Nanobody substitutions against a bacterial EfeO-type cupredoxin-like domain-containing protein

Target sequence: MVGCTKQTAAPTPGALNQNQAPSASNAVAIEGFVFTPQTLTVKIGTTVTWTNNHTAPHQIKSATFNSSLLTKGQSFTFTFNEVGTYDYVCAIHSNMKGKIIVN

Starting nanobody (both chains are numbered sequentially, without an antibody scheme): QVQLQESGGGLVQAGGSLRLSCAAAGRTSSIVSMGWFRQAPGKEREFVGTMMWSGGTTYYADSVKGRFIISRDNAKNTVYLQMNSLKPEDTAVYYCAAIVQYSPSSPQREYWGQGTQVTVSS

Structure prediction before any mutation:
């Protein structure tokens, strides 16, 4: 089970907090009940970091990776070692949807 | 389209208890969760705890786990925050928040109360 054991991986973030994160970026921001970018494309072996910048708590949930509760400023990481498409949601706000595409 | 009214704040000695209430009015049928945030002077507003309206699952900030308990009264659209073993660092304005989603495809919306002061004296 891929639970919280991968939270300690420290990626090199590609996100520059522009309106459009680069497709090679390894960072997802949680802002205003959305994941930014909503779809992130990475290469195999990439560690992705989610950071909660919202006052509301969030929790990443998927078939493959799950975070603990993230309050403002907290982060979760996961390393993707298999190609594929990984859909995820916020466990608390289930209409918040995101996707990682691994090539 | 949802109005929230907190009550129950006040002055209490350290180690004491206090119960806050938050009553929701308006378009309450689409509430997803109700919960509590707090803001001490000079600090950013921080999460305290929340309850999912379906199923009653609760989430708490680490700083309050085991001391604060969220409960609700569905008949009154009211959420409560039972605060036990209060410490001076719990002193803050406590805000009720409701997350509302009117349809599965609609964005979630946040509604906030005006806040109620809790002061914990040593």

All structures and binding effects described here are computed predictions, not measurements.

Q: Is the binder's Ser106Thr substitution, in CDR3, predicted to be an improvement or a regression over the starting parent?

A: Neither; it is predicted to perform on par. Serine only grazes the target's Asn95, and threonine does the same. The added methyl group finds no new partner, and the parent stays.

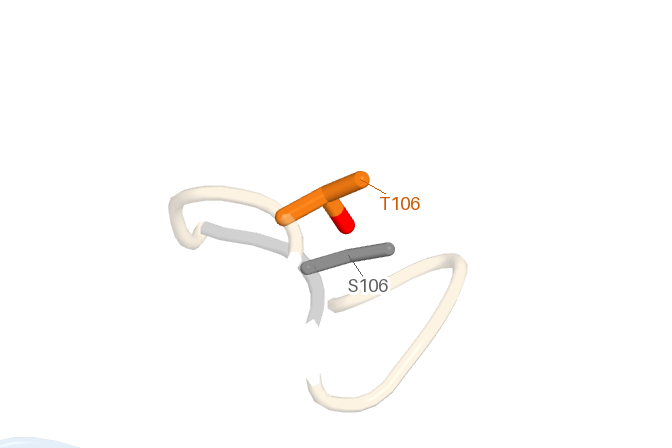
Ser106Thr, with the old side chain in gray and the new in orange; target residues, blue in these close-ups, are too distant to be drawn here. The close-ups each come from a single predicted structure, whose polar contacts are dashed; the discussion ignores those that don't recur across predictions.

Q: What is the predicted net effect on binding of Glu110Gln, also in CDR3?

A: A large predicted loss. Glu110 lies against the target's Phe33, whereas the candidate cannot be placed on the target with confidence. Glutamine has nearly the same shape as glutamate but is neutral, which suggests that the carboxylate matters beyond its bulk. The parent keeps Glu110.

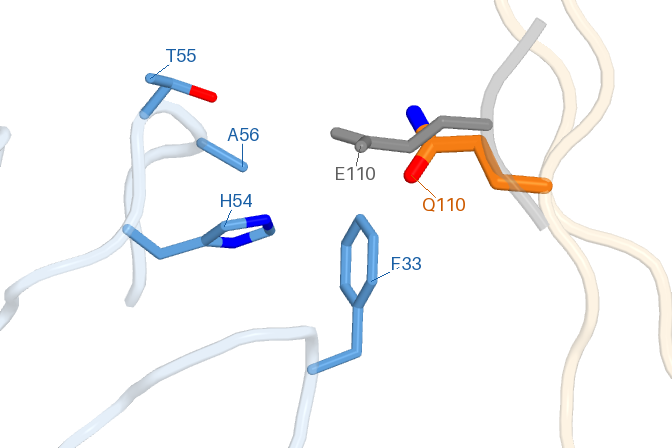
Glu110Gln with the target's Phe33, His54, Thr55 and Ala56.

Q: Would Ser33Glu, in CDR1, likely compromise the binder's hold on the target?

A: Unlikely; the hold is predicted to tighten. Ser33 makes no consistent contact, but the longer glutamate forms a hydrogen bond with the target's His93. A carboxylate is a good acceptor for a histidine ring NH, so reach and chemistry together probably explain the gain. This candidate becomes the parent.

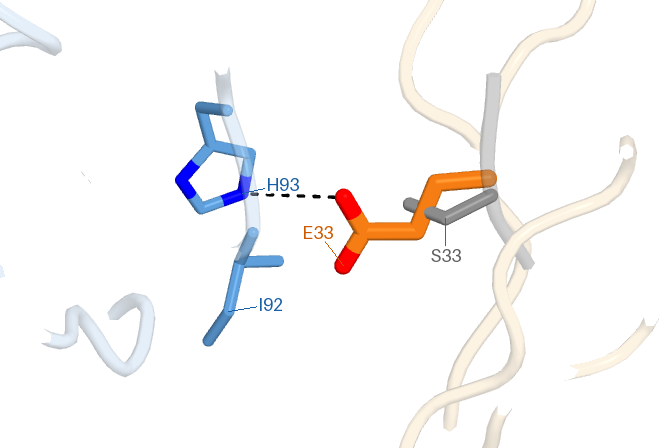
Ser33Glu with the target's Ile92 and His93.

Q: Does Ile99Val, in CDR3, improve on the parent's predicted binding or set it back?

A: Neither; the two are modelled as about equal. Isoleucine and valine both rest against the target's Phe33. Valine is one carbon smaller but remains hydrophobic and branched at the beta carbon, which appears sufficient for this ring. Ile99 stays.

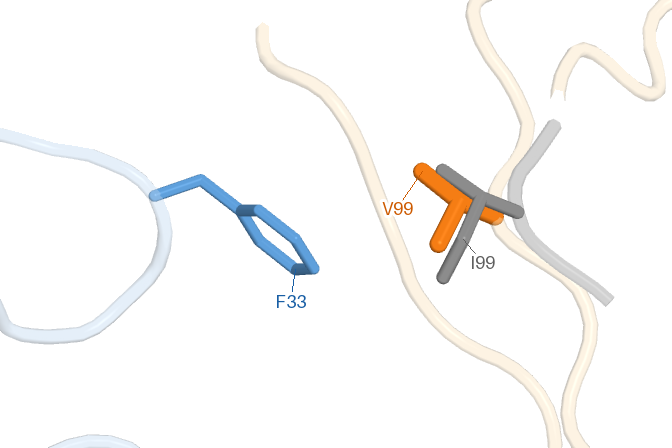
Ile99Val with the target's Phe33.

Q: What is the net effect on modelled binding when the parent takes Tyr59His in CDR2?

A: A large net loss is predicted. The binder's Tyr59 covers the target's Leu69 and Ile92, and with histidine no reliable binding arrangement emerges. A smaller, more polar ring is plausibly a poor partner for these two aliphatic side chains. Tyr59 is retained.

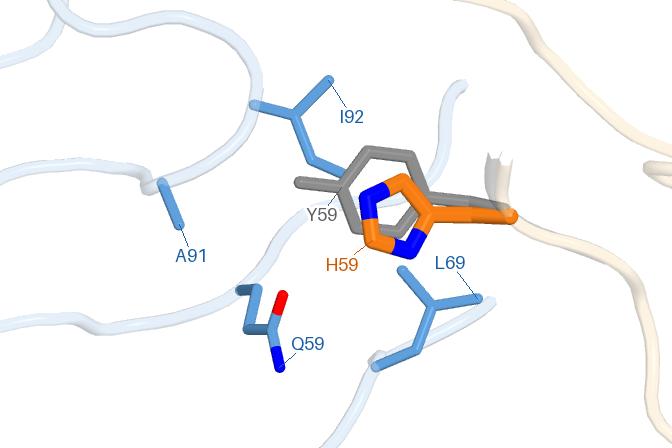
Tyr59His, overlaid on the parent's pose, with the target's Gln59, Leu69, Ala91 and Ile92.

Q: Is Pro104His, in CDR3, likely to loosen the binder's grip?

A: Unlikely; the predicted grip stays about the same. Proline brushes the target's Asn95, and histidine has no lasting contact with the target. Giving up so marginal a contact seems to cost little, but the new ring adds nothing, and the parent is unchanged.

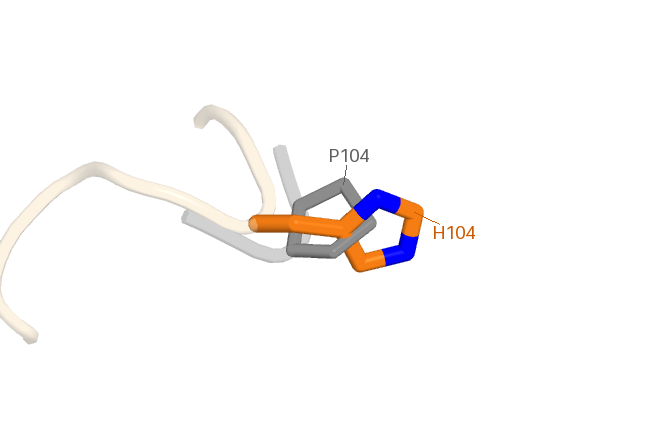
Pro104His, with no target residue near enough to be drawn.

Q: In terms of predicted binding, is Ile99Leu an improvement or a regression?

A: A predicted regression. Leucine meets the target's Phe33 just as isoleucine does, so the contacts alone do not explain it. Since valine is tolerated, one inference is that the position prefers branching at the beta carbon, while leucine branches one carbon farther out. The parent keeps Ile99.

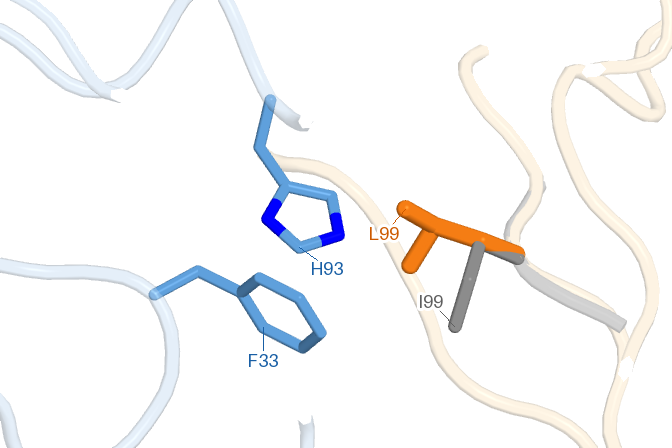
Ile99Leu with the target's Phe33 and His93.

Q: Where does Tyr59Val leave the computed binding, relative to the parent?

A: At a net loss in the prediction, though a smaller one than with histidine. Valine still touches the target's Leu69 and Ile92, as tyrosine does, but offers much less surface. Together the two candidates suggest that this patch wants a side chain that is both broad and largely hydrophobic. Tyr59 stays.

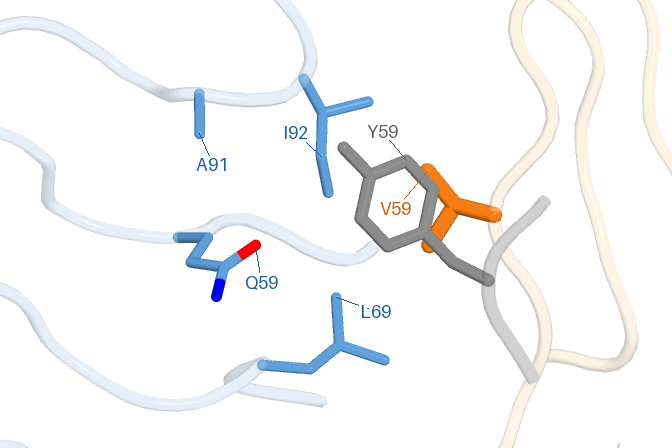
Tyr59Val with the target's Gln59, Leu69, Ala91 and Ile92.

Q: Would Glu33Arg be expected to compromise the hold on the target?

A: Yes, and the predicted damage is severe. The parent's Glu33 hydrogen-bonds to the target's His93, while the arginine candidate has no dependable modelled placement. Arginine replaces an acceptor with a bulkier, positively charged donor, probably a mismatch for this histidine. Length alone does not seem to be what the position needs, and Glu33 remains.

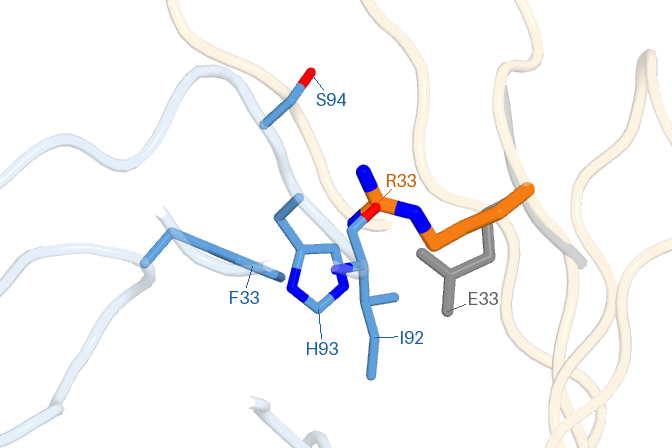
Glu33Arg, overlaid on the parent's pose, with the target's Phe33, Ile92, His93 and Ser94.

Q: Is the Glu110Phe candidate predicted to be a step forward or a step back?

A: A large step back in predicted binding. Glu110 sits against the target's Phe33, so an aromatic partner might look suitable, yet the candidate yields no trustworthy complex. Phenylalanine and glutamine both remove the carboxylate, which points to that group as the likely requirement. The parent is kept.

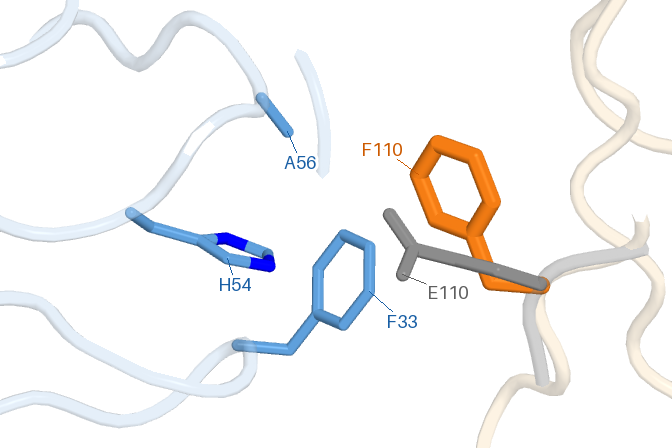
Glu110Phe, overlaid on the parent's pose, with the target's Phe33, His54 and Ala56.

Q: What net effect does Gln108Lys, in CDR3, have on predicted binding?

A: Essentially none is predicted. In the current parent, Gln108 makes only glancing contact with the target's Phe33, His93 and Asn95. Lysine settles more fully against Phe33 but no longer touches the other two. The exchange appears to even out, and the parent stays.

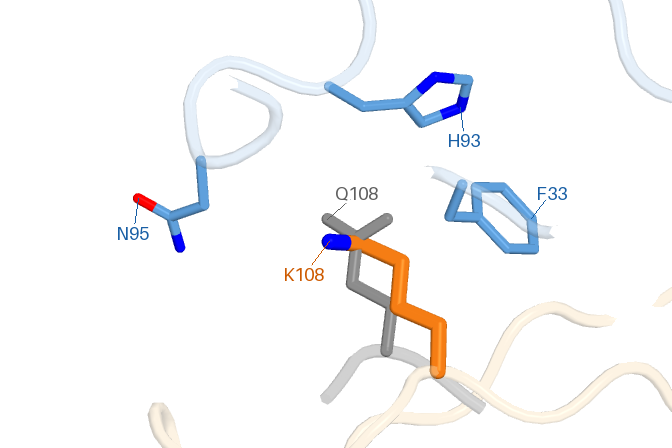
Gln108Lys with the target's Phe33, His93 and Asn95.

Q: Would Gln108Arg likely weaken the binder's hold?

A: Unlikely; the modelled hold tightens. Where glutamine only skims the surface, arginine lies against the target's Phe33 and His93 and hydrogen-bonds to the backbone of Ser94. Elsewhere, the backbone of the binder's Pro104 gains a hydrogen bond to the target's Asn95, while the binder's Gln101 loses its own to that residue.

Lysine brings no gain, so positive charge alone is an unlikely explanation. Arginine's flat guanidinium group can both lie against rings and donate hydrogen bonds, which probably suits this spot. The candidate becomes the parent, carrying Glu33 and Arg108.

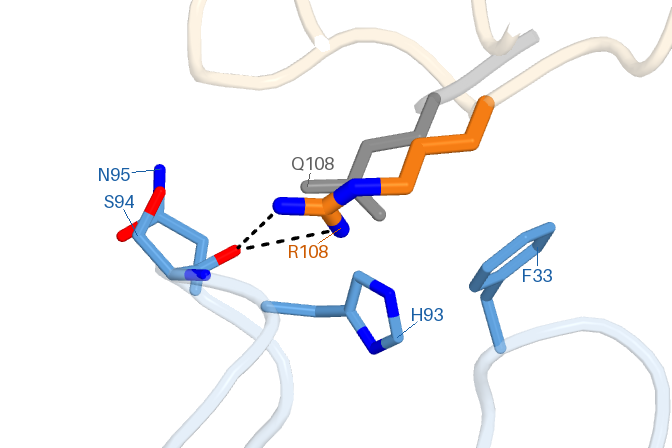
Gln108Arg with the target's Phe33, His93, Ser94 and Asn95.

Q: Against this parent, is Ile99Phe a predicted improvement or a regression?

A: A large predicted regression. Phenylalanine keeps isoleucine's contact with the target's Phe33 and also reaches Ala56, but interactions disappear elsewhere. The salt bridge from the binder's framework Glu44 to the target's Lys72 is lost, as are the hydrogen bonds from the Pro104 backbone to Asn95 and from Arg108 to the Ser94 backbone.

The bulky ring probably shifts the binder out of its fit. With the valine and leucine results, this suggests a tight space best filled by a compact, beta-branched residue. Ile99 stays.

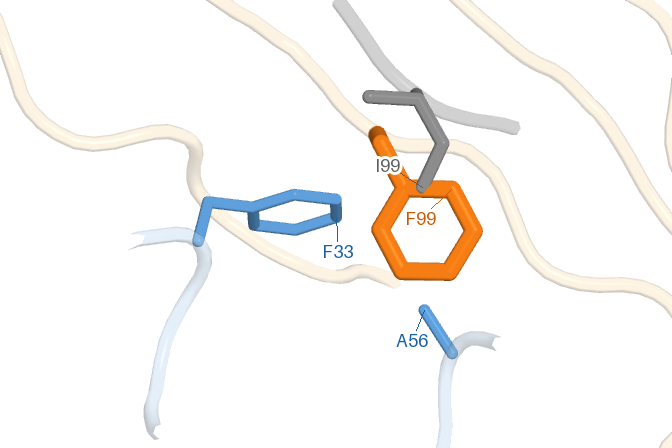
Ile99Phe with the target's Phe33 and Ala56.

Q: What is the predicted net effect of Glu110Gln now that the parent carries Glu33 and Arg108?

A: Once more, a large predicted loss. In this parent, Glu110 both rests against the target's Phe33 and hydrogen-bonds to His54, and with glutamine the modelled complex is again too uncertain to interpret. The histidine offers a plausible reason for the need for a carboxylate, since a neutral amide is a weaker partner and phenylalanine cannot form such a bond. Glu110 is retained.

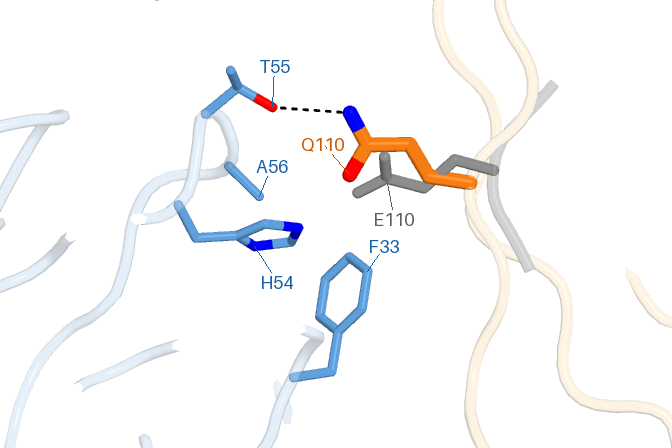
Glu110Gln in the updated parent, with the target's Phe33, His54, Thr55 and Ala56.

Q: Is Met52Leu, in CDR2, likely to compromise the hold on the target?

A: Unlikely; a firmer hold is predicted. Methionine sits against the target's Ile92, whereas leucine only just reaches it, so the contacts do not account for the gain. A shorter, less flexible side chain may help the loop settle, but that is conjecture. This candidate becomes the parent.

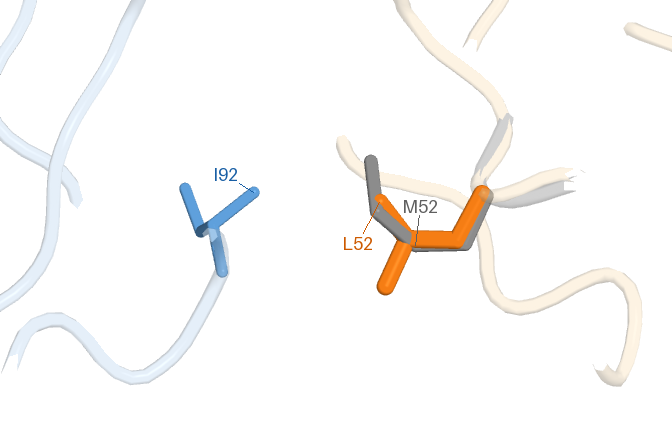
Met52Leu with the target's Ile92, the old binder being overlaid on the new pose.

Q: Does Thr50Leu, in CDR2, advance the predicted binding or set it back?

A: Neither; it is computed to be on par. Threonine lightly touches the target's Pro57, and leucine makes fuller contact with it. The nonpolar pairing is chemically reasonable but brings no evident benefit, so the parent keeps Thr50.

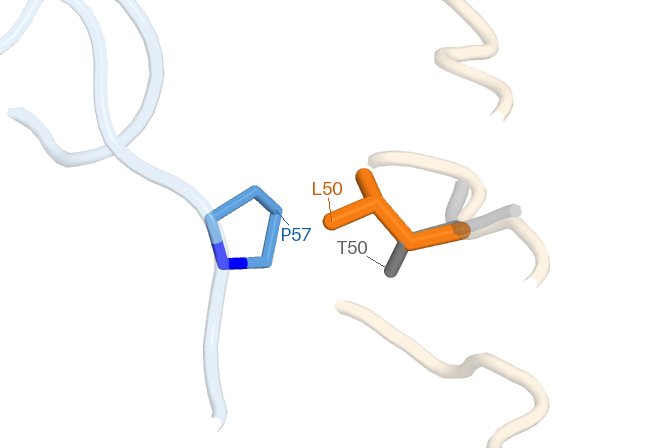
Thr50Leu with the target's Pro57.

The best design overall carries Ser33Glu, Met52Leu and Gln108Arg. It is predicted to bind far better than the starting nanobody, and its modelled interface is of moderate confidence.

Final sequence: QVQLQESGGGLVQAGGSLRLSCAAAGRTSSIVEMGWFRQAPGKEREFVGTMLWSGGTTYYADSVKGRFIISRDNAKNTVYLQMNSLKPEDTAVYYCAAIVQYSPSSPRREYWGQGTQVTVSS

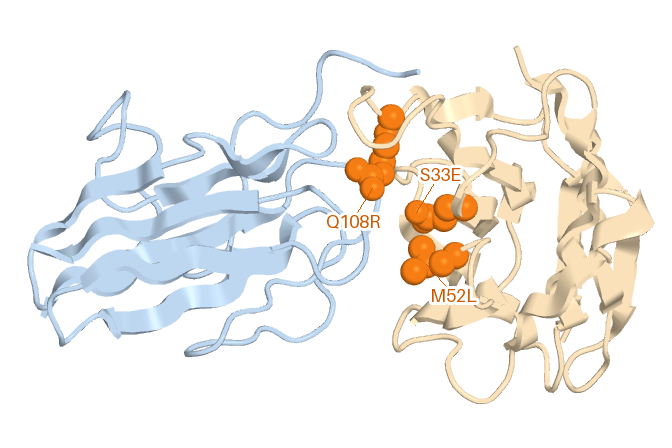
The whole final complex, with the target in pale blue, the binder in pale orange and the side chains that differ from the start as orange spheres.

On this loop-built surface of the target, the predictions favor acidic partners for the histidines: the binder's Glu33 for His93 and Glu110 for His54. Around the target's Phe33 they favor a compact, beta-branched isoleucine or valine at binder position 99, together with Arg108, which also engages His93 and the Ser94 backbone. The target's Leu69 and Ile92 are best served by the broad ring of Tyr59, and leucine is preferred to methionine at binder position 52.

The binder's framework completes the modelled interface, with Phe37 against the target's Thr55 and Ala56, Phe47 against Pro57 and Thr71, and Glu44 paired with Lys72, although none of these positions is varied here. The side chains tried at binder positions 50, 104 and 106 make little predicted difference. The predictions argue against removing the carboxylate at 110, placing arginine at 33, using leucine or phenylalanine at 99, and trading Tyr59 for a smaller or more polar residue.